How does a protein get a grip on a surface made mostly of loops? This site, on a lipocalin/cytosolic fatty-acid binding domain-containing protein from Thioclava sp. SK-1, mixed small nonpolar side chains with exposed backbone, histidines and flexible lysines. A binder had to cover the greasy parts while satisfying the polar groups beside them.

The target sequence: MRADDTSISSIVLFSPERFSGDWQVLESATQGCHGAPQHWRWDGTSRFTLSGVDCTGIKPTHLGGVAALTGPGARMMPDTGFGREPIWVLWVDQDYRIAVLGTPSGQFGQIIGRKGIEDRPDLRKAAREILEFNGYFPAAIGH

The starting binder, a nanobody: QVQLQESGGGLVQPGGSLRLSCAASGTTLEDDLTGWYRQAPGKERELVASIDSDDSPVYAESVEGRFTISRDNVKNTLYLQMNSLKPEDTAMYYCRDYDTDSWGQGTQVTVSS

Predicted structure:
Amino acid sequence: MRADDTSISSIVLFSPERFSGDWQVLESATQGCHGAPQHWRWDGTSRFTLSGVDCTGIKPTHLGGVAALTGPGARMMPDTGFGREPIWVLWVDQDYRIAVLGTPSGQFGQIIGRKGIEDRPDLRKAAREILEFNGYFPAAIGH
Amino acid sequence: QVQLQESGGGLVQPGGSLRLSCAASGTTLEDDLTGWYRQAPGKERELVASIDSDDSPVYAESVEGRFTISRDNVKNTLYLQMNSLKPEDTAMYYCRDYDTDSWGQGTQVTVSS
Repeated sequence: MRADDTSISSIVLFSPERFSGDWQVLESATQGCHGAPQHWRWDGTSRFTLSGVDCTGIKPTHLGGVAALTGPGARMMPDTGFGREPIWVLWVDQDYRIAVLGTPSGQFGQIIGRKGIEDRPDLRKAAREILEFNGYFPAAIGH
Repeated sequence: QVQLQESGGGLVQPGGSLRLSCAASGTTLEDDLTGWYRQAPGKERELVASIDSDDSPVYAESVEGRFTISRDNVKNTLYLQMNSLKPEDTAMYYCRDYDTDSWGQGTQVTVSS
């Protein structure tokens, strides 16, 4: 959950090709989701195919379906997954190793990372700060 | 306390089969997202197969068509049937219950000629 009076924004420069691939959930309010896989497979034109574990509801479930890239920036619209909430990438590091996901509604926030992100606690700290900047409370990512 | 106990690993020749079991206590697997992971030497732990509370299975691409995940809700036990085994399937196999964030201790599968 996030503060009502704080605006949320997605990143302006986004590469779906670089975002494509294998991620793991690092921080989420959904219990038991540490390390859960989350896969975003870019089709080259307009959509990601989603798979793995959906860590955005009250319990973990299978993640499926597709998410359409709906405009400039990193704004995606799932047809099935993530409770069919619009998904915005609020931040991604320069090398696409860690990313912050949120929703314009503030329903959930999430930090996802690539293999090897354990060597970069500074990036994980930065990701938490991005969520706070966008008005998310620590509880929104299980803190 | 939730406990997950794997069994059924072993040494098998390429093309062979094994069936892994994960017996659970302290939770009801029927209600949970559960699955099998594996970790080969020098590699990260990876998801092999999972099964949702609606009995929908999902598989890693590398094992689809060869492995079958299933659950016996009476015995509270998760299974992984592994057919057409390959040397690259050699790994420690772990049972996971996501809802309780629980792992088993692992069972070794070795596929070698």

Numbering runs sequentially along each chain, without an antibody scheme. All structures and binding outcomes here were computer predictions rather than measurements. A script chose the edits, and each variant was built on and compared with the best design so far, the incumbent.

## Variant 1: Y98S

We begin in the binder's CDR3, where Y98 lay against the target's A36, V53 and P60. Under Y98S, interaction with the target was predicted to be strongly disfavoured. No reliable pose emerged, probably because serine was too small and polar to cover that nonpolar patch.

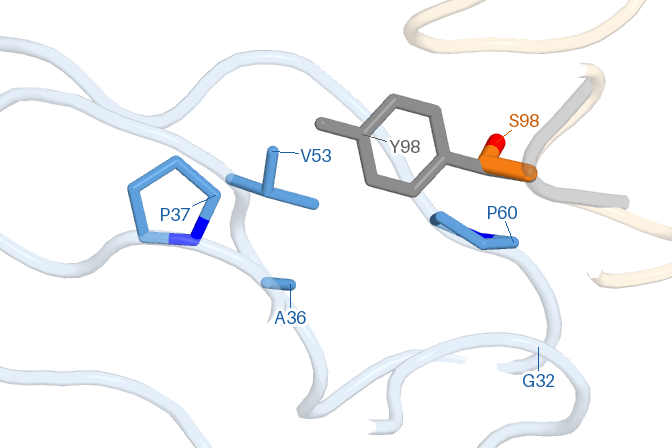
Y98S laid onto the earlier pose, with the old side chain gray, the new one orange, and target residues G32, A36, P37, V53 and P60 blue. Here and below, any dashes link polar atoms that lie close in one sampled model; only those that persist from model to model count as bonds in the text.

## Variant 2: L33S

In CDR1, L33 rested on the target's V53, P60, T61 and H62. According to the prediction, L33S made the binder worse at holding the target. The complex could not be placed with confidence, suggesting that leucine supplied hydrophobic bulk that serine could not replace.

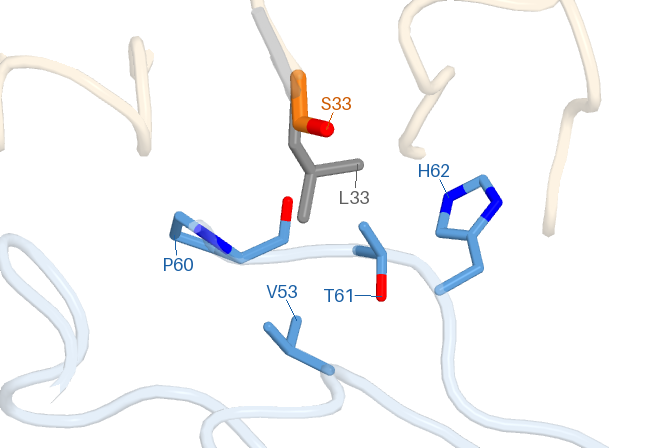
L33S laid onto the earlier pose, with target V53, P60, T61 and H62.

## Variant 3: S53T/Y98R

The binder's S53, in CDR2, only grazed the target's K59, while Y98 covered the nonpolar patch. Relative to the incumbent, S53T/Y98R was likely very detrimental to binding. There was no dependable pose to inspect. Putting arginine's charge on a greasy surface was a plausible cause, though the edits were not separated.

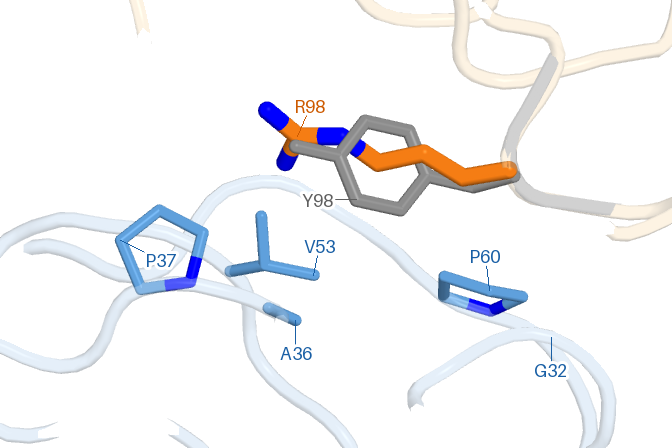
Y98R laid onto the earlier pose, with target G32, A36, P37, V53 and P60.

## Variant 4: L33F/Y98R

These edits replaced both binder residues that shared the target's V53 and P60. Under L33F/Y98R, the modelled interaction was heavily disfavoured, and its geometry was uncertain. Phenylalanine may have crowded the site, but with arginine again at 98, we could not judge it alone.

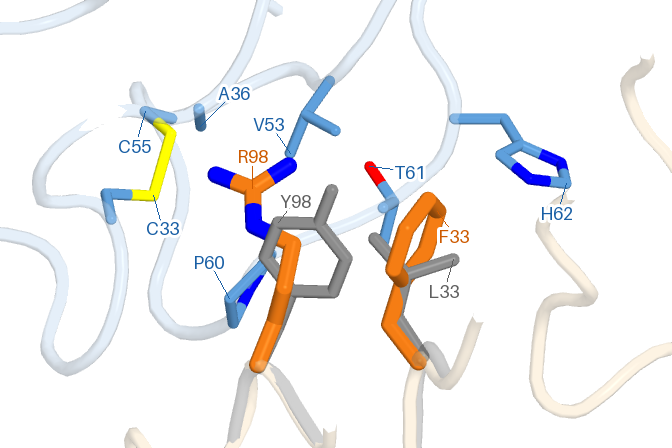
L33F/Y98R laid onto the earlier pose, with target C33, A36, V53, C55, P60, T61 and H62.

## Variant 5: D32Y/Y98L

The binder's D32, in CDR1, brushed the target's K59, and Y98 sat on A36, V53 and P60. The prediction was that D32Y/Y98L made the binder much worse at holding the target. No convincing pose was found. Leucine might have been a poor substitute for a flat ring, or the lost aspartate might have mattered.

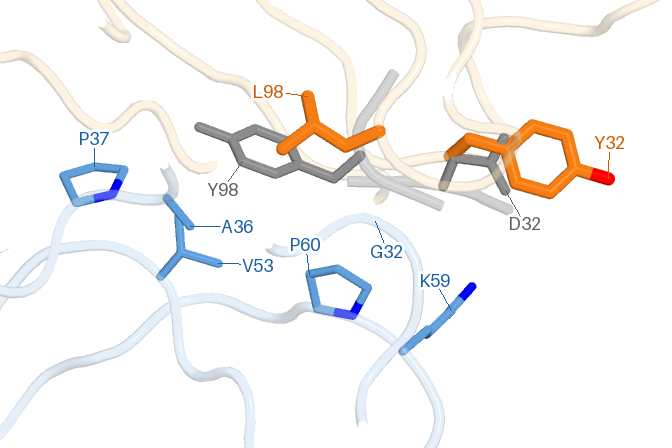
D32Y/Y98L, with target G32, A36, P37, V53, K59 and P60.

## Variant 6: S53D/D99Y

The binder's S53 lay at the fringe of the target's K59, with which D99 in CDR3 formed a salt bridge. S53D/D99Y was likely beneficial for binding, and this variant became the incumbent.

D53 still hardly met the lysine. Y99 gave up the salt bridge but packed against the target's Q31 and K59, and its backbone hydrogen-bonded to Q31. The binder's framework E44 also gained a salt bridge to target K115. A ring lying along long side chains may have been worth more than the earlier charge pair, although neither edit was tested alone.

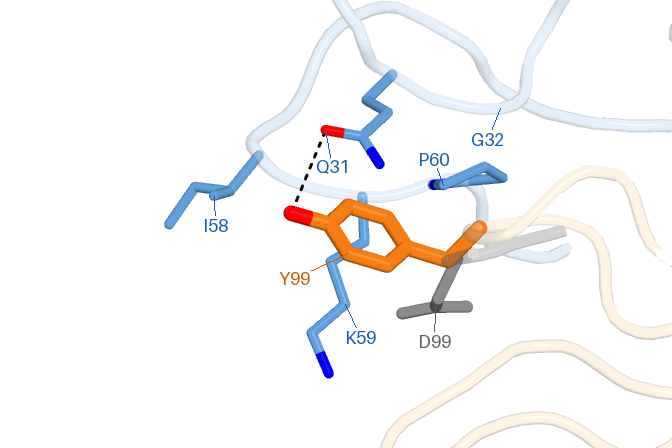
D99Y, with target Q31, G32, I58, K59 and P60.

## Variant 7: D32Y/Y98D

The binder's D32 still skirted the target's K59, and Y98 still covered A36, V53 and P60. Under D32Y/Y98D, the computed interaction was sharply disfavoured, with no trustworthy pose. Burying a carboxylate against nonpolar residues would be costly, but the edit at 32 could also have contributed.

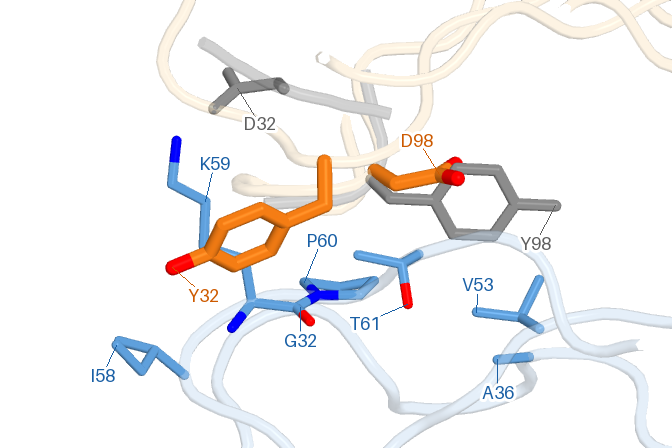
D32Y/Y98D laid onto the earlier pose, with target G32, A36, V53, I58, K59, P60 and T61.

## Variant 8: P57T/V58A

Over in CDR2, V58 leaned on the target's H62, which P57 scarcely reached. According to the prediction, P57T/V58A made the binder better at holding the target, so both edits were carried forward.

A58 still packed on the histidine, and T57 stayed peripheral. Hydrogen bonds were gained from binder S56 to target H62 and from binder R96 to the backbone of target G32. A smaller side chain or a looser backbone may have let CDR2 settle more closely; the pair did not tell us which.

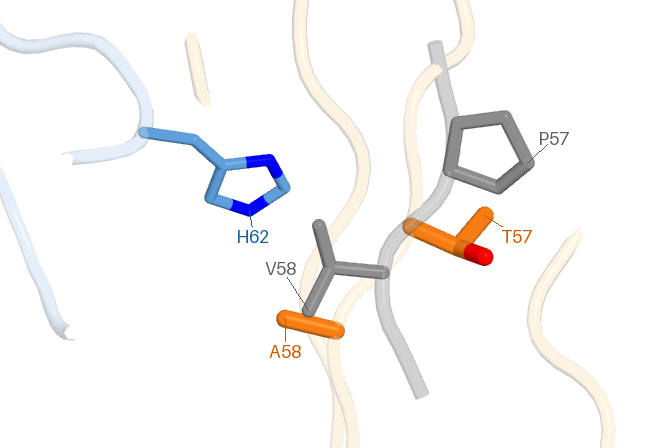
P57T/V58A, with target H62.

## Variant 9: A58G

The binder's A58 now met the target's H62 with just a methyl group. Relative to the incumbent, A58G was likely highly detrimental to binding. Glycine made almost no contact, and the binder's S50 also stopped packing on H62. The methyl probably both supported the histidine and restrained the binder's backbone.

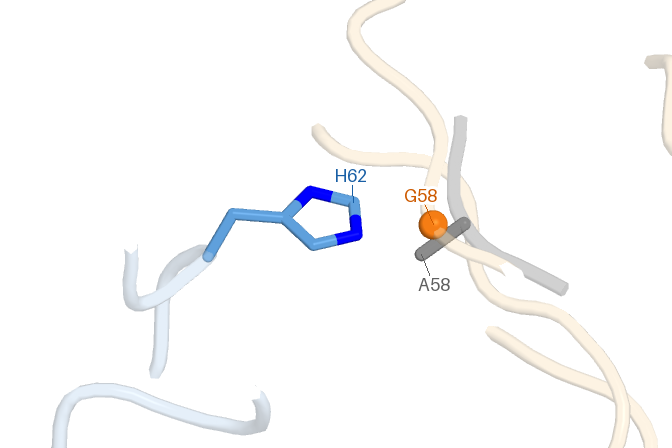
A58G, with target H62.

## Variant 10: D52E/Y98V

In CDR2, D52 packed on the target's T61 and H62 and hydrogen-bonded to the H62 backbone, while Y98 occupied the nonpolar patch. Under D52E/Y98V, interaction was expected to be strongly disfavoured. The pose was unresolved. Glutamate may have overshot the hydrogen bond, valine may have left the patch underfilled, or both.

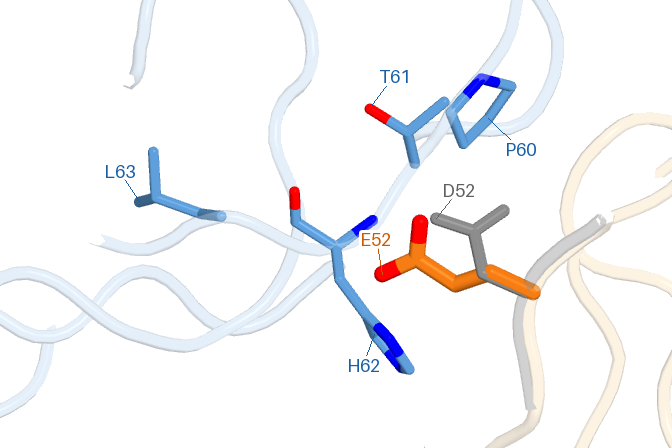
D52E laid onto the earlier pose, with target P60, T61, H62 and L63.

## Variant 11: Y98F

This edit removed only the hydroxyl from the binder's ring on target A36, V53 and P60. According to the prediction, Y98F made the binder far better at holding the target, and it gave us a new incumbent.

F98 touched the same residues, so the contacts alone did not explain the gain. One reasonable inference is that the ring supplied the fit, while the hydroxyl had paid a price for leaving water without finding a good partner.

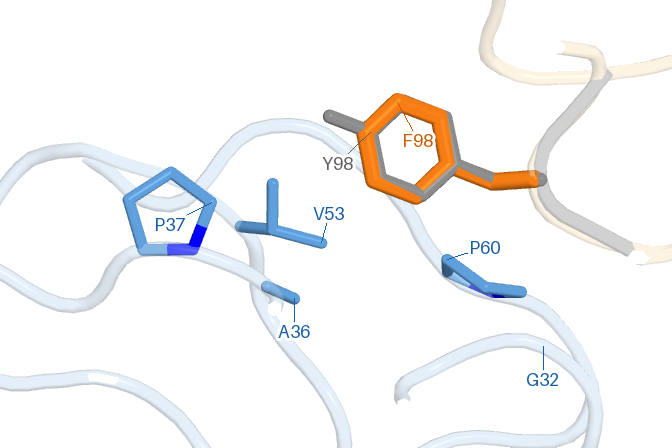
Y98F, with target G32, A36, P37, V53 and P60.

## Variant 12: F98Y/Y99D

The binder's F98 covered the patch, while Y99 lay on the target's Q31, K59 and P60 and hydrogen-bonded through its backbone to Q31. F98Y/Y99D was likely, relative to the incumbent, very detrimental to binding.

Y98 kept the same neighbours, D99 recovered its salt bridge to target K59, and binder D101 picked up contact with target G32. These evidently did not make up for what was given away. Because restoring the hydroxyl at 98 should itself have been costly, the share due to position 99 remained unclear.

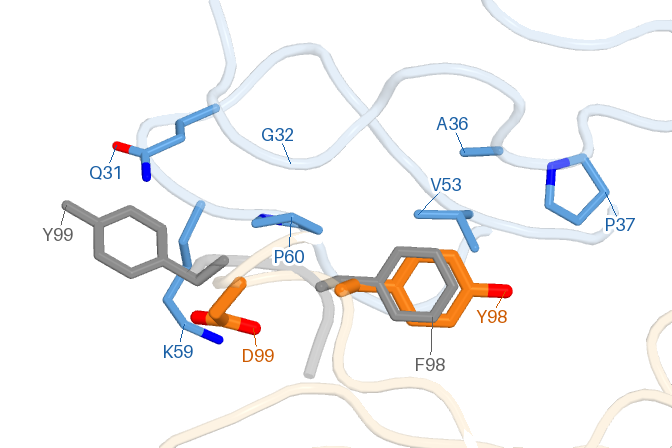
F98Y/Y99D, with target Q31, G32, A36, P37, V53, K59 and P60.

## Variant 13: D32L

Here the binder's D32, with its glancing contact to target K59, was edited alone. Under D32L, the predicted interaction was greatly disfavoured. Leucine found no lasting contact with the target. So small a change in contacts hardly explained the result; perhaps aspartate attracted the lysine at a distance or helped shape CDR1.

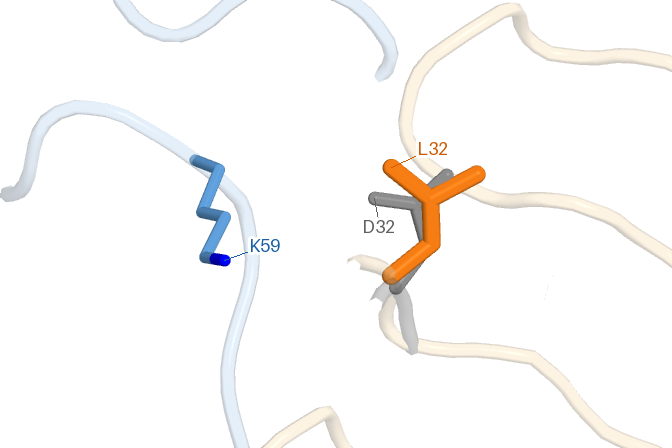
D32L, with target K59.

## Variant 14: D52M/F98W

The binder's D52 held the target's T61 and H62, including the backbone hydrogen bond, and F98 lay on A36, V53 and P60. By the prediction, D52M/F98W left the binder much worse at holding the target. No credible pose resulted. Methionine lacked the carboxylate for that bond and tryptophan may have been too large, but their effects could not be disentangled.

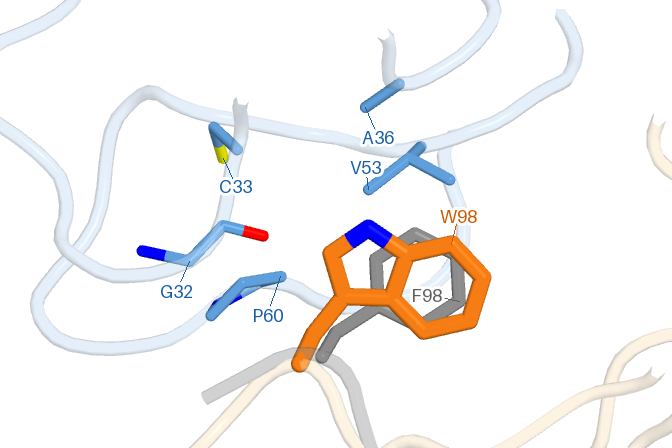
F98W laid onto the earlier pose, with target G32, C33, A36, V53 and P60.

## Variant 15: D32S

This edit put a small polar residue in place of the binder's D32, at the edge of target K59. Relative to the incumbent, D32S was likely highly detrimental to binding. Serine had no persistent target contact, and binder Y99 lost its packing on target P60. With both leucine and serine faring badly, the carboxylate itself seemed important, whether for charge or for loop shape.

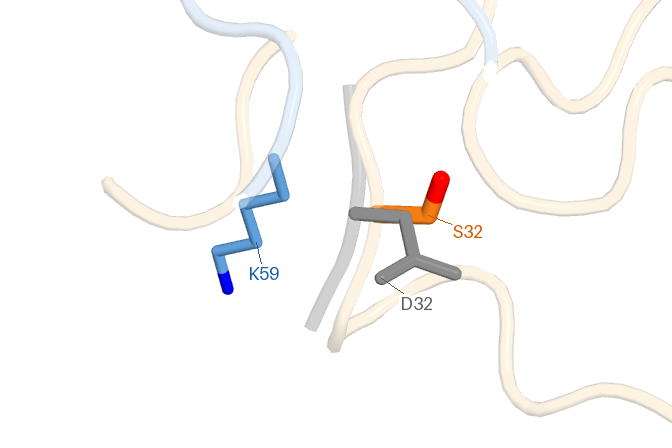
D32S, with target K59.

## Variant 16: I51L/T57N

In CDR2, I51 and T57 each made only marginal contact with the target's H62. Under I51L/T57N, the computed interaction was essentially unaffected, and the incumbent stayed. L51 and N57 were just as marginal, which probably explained why these modest changes were tolerated.

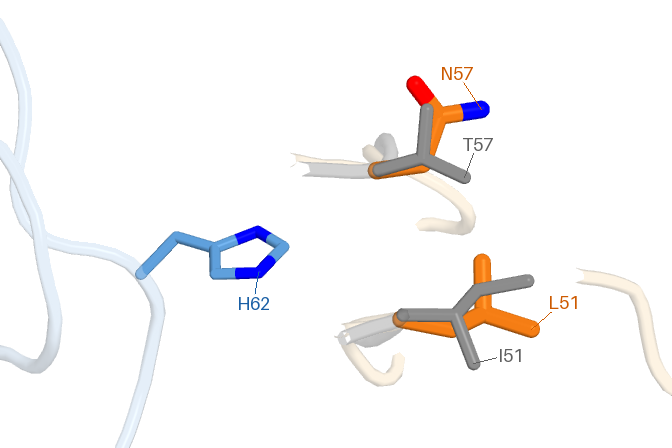
I51L/T57N, with target H62.

## Variant 17: T100P

In CDR3, T100 just brushed the target's Q31. According to the prediction, T100P made the binder far worse at holding the target.

Proline made no stable contact. Binder F98 lost target A36, and Y99 lost its backbone hydrogen bond to target Q31. Binder E44 gained a hydrogen bond to the target's G116 backbone and D101 gained packing on G32, apparently without compensating. Proline's constrained backbone probably bent CDR3 and displaced its aromatic neighbours.

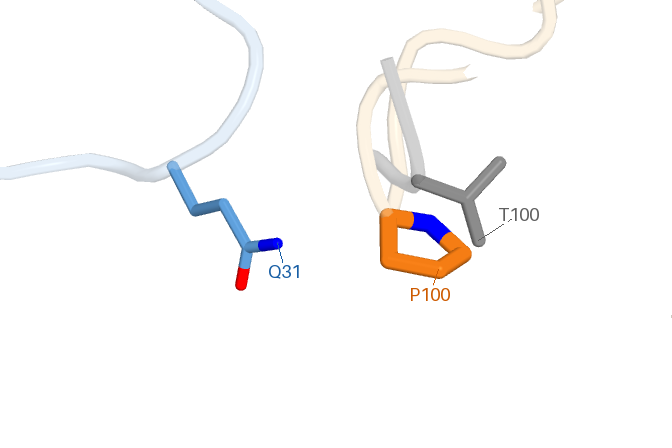
T100P, with target Q31.

## Variant 18: R96S

The binder's R96, also in CDR3, hydrogen-bonded to the backbone of target G32 and H34. R96S was likely, relative to the incumbent, very detrimental to binding. Serine did not engage the target steadily, and binder F98 again lost target A36. Arginine's reach probably both anchored the target loop and helped seat the ring.

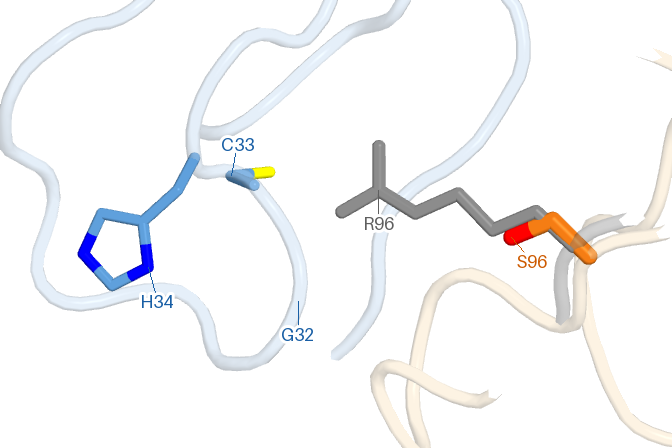
R96S, with target G32, C33 and H34.

## What this target wanted

The best design was variant 11, carrying S53D/P57T/V58A/Y98F/D99Y. It had a confidently modelled interface and was predicted to bind far better than the start.

Its sequence: QVQLQESGGGLVQPGGSLRLSCAASGTTLEDDLTGWYRQAPGKERELVASIDDDDSTAYAESVEGRFTISRDNVKNTLYLQMNSLKPEDTAMYYCRDFYTDSWGQGTQVTVSS

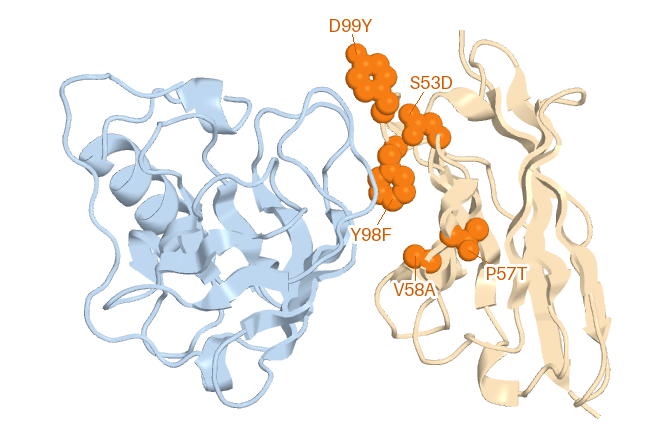
The whole final complex, with the target pale blue, the binder pale orange, and side chains that differ from the start as orange spheres.

Above all, the predictions favoured nonpolar cover for the target's A36, V53 and P60: phenylalanine at binder position 98, beside a leucine at 33. Tyrosine at 98 was second best and serine was poor. Charged, aliphatic and larger replacements there appeared only in unsuccessful pairs.

Around that core, they favoured binder R96 reaching the backbone of target G32 and H34. They also favoured the design with Y99 along target Q31, K59 and P60, although that edit was never isolated. The target's H62 was held by short polar side chains at binder positions 50, 52 and 56, with alanine at 58. The backbone of binder D31 bonded to target K59, and framework E44 and L47 rested on target K115 and P37, though none of those binder positions was varied.

The predictions argued against small polar residues at binder positions 33, 96 and 98, glycine at 58, proline at 100, and loss of the aspartate at 32. Positions 51 and 57 tolerated modest change, but 32 and 100 showed that a residue with little target contact could still matter greatly to predicted binding.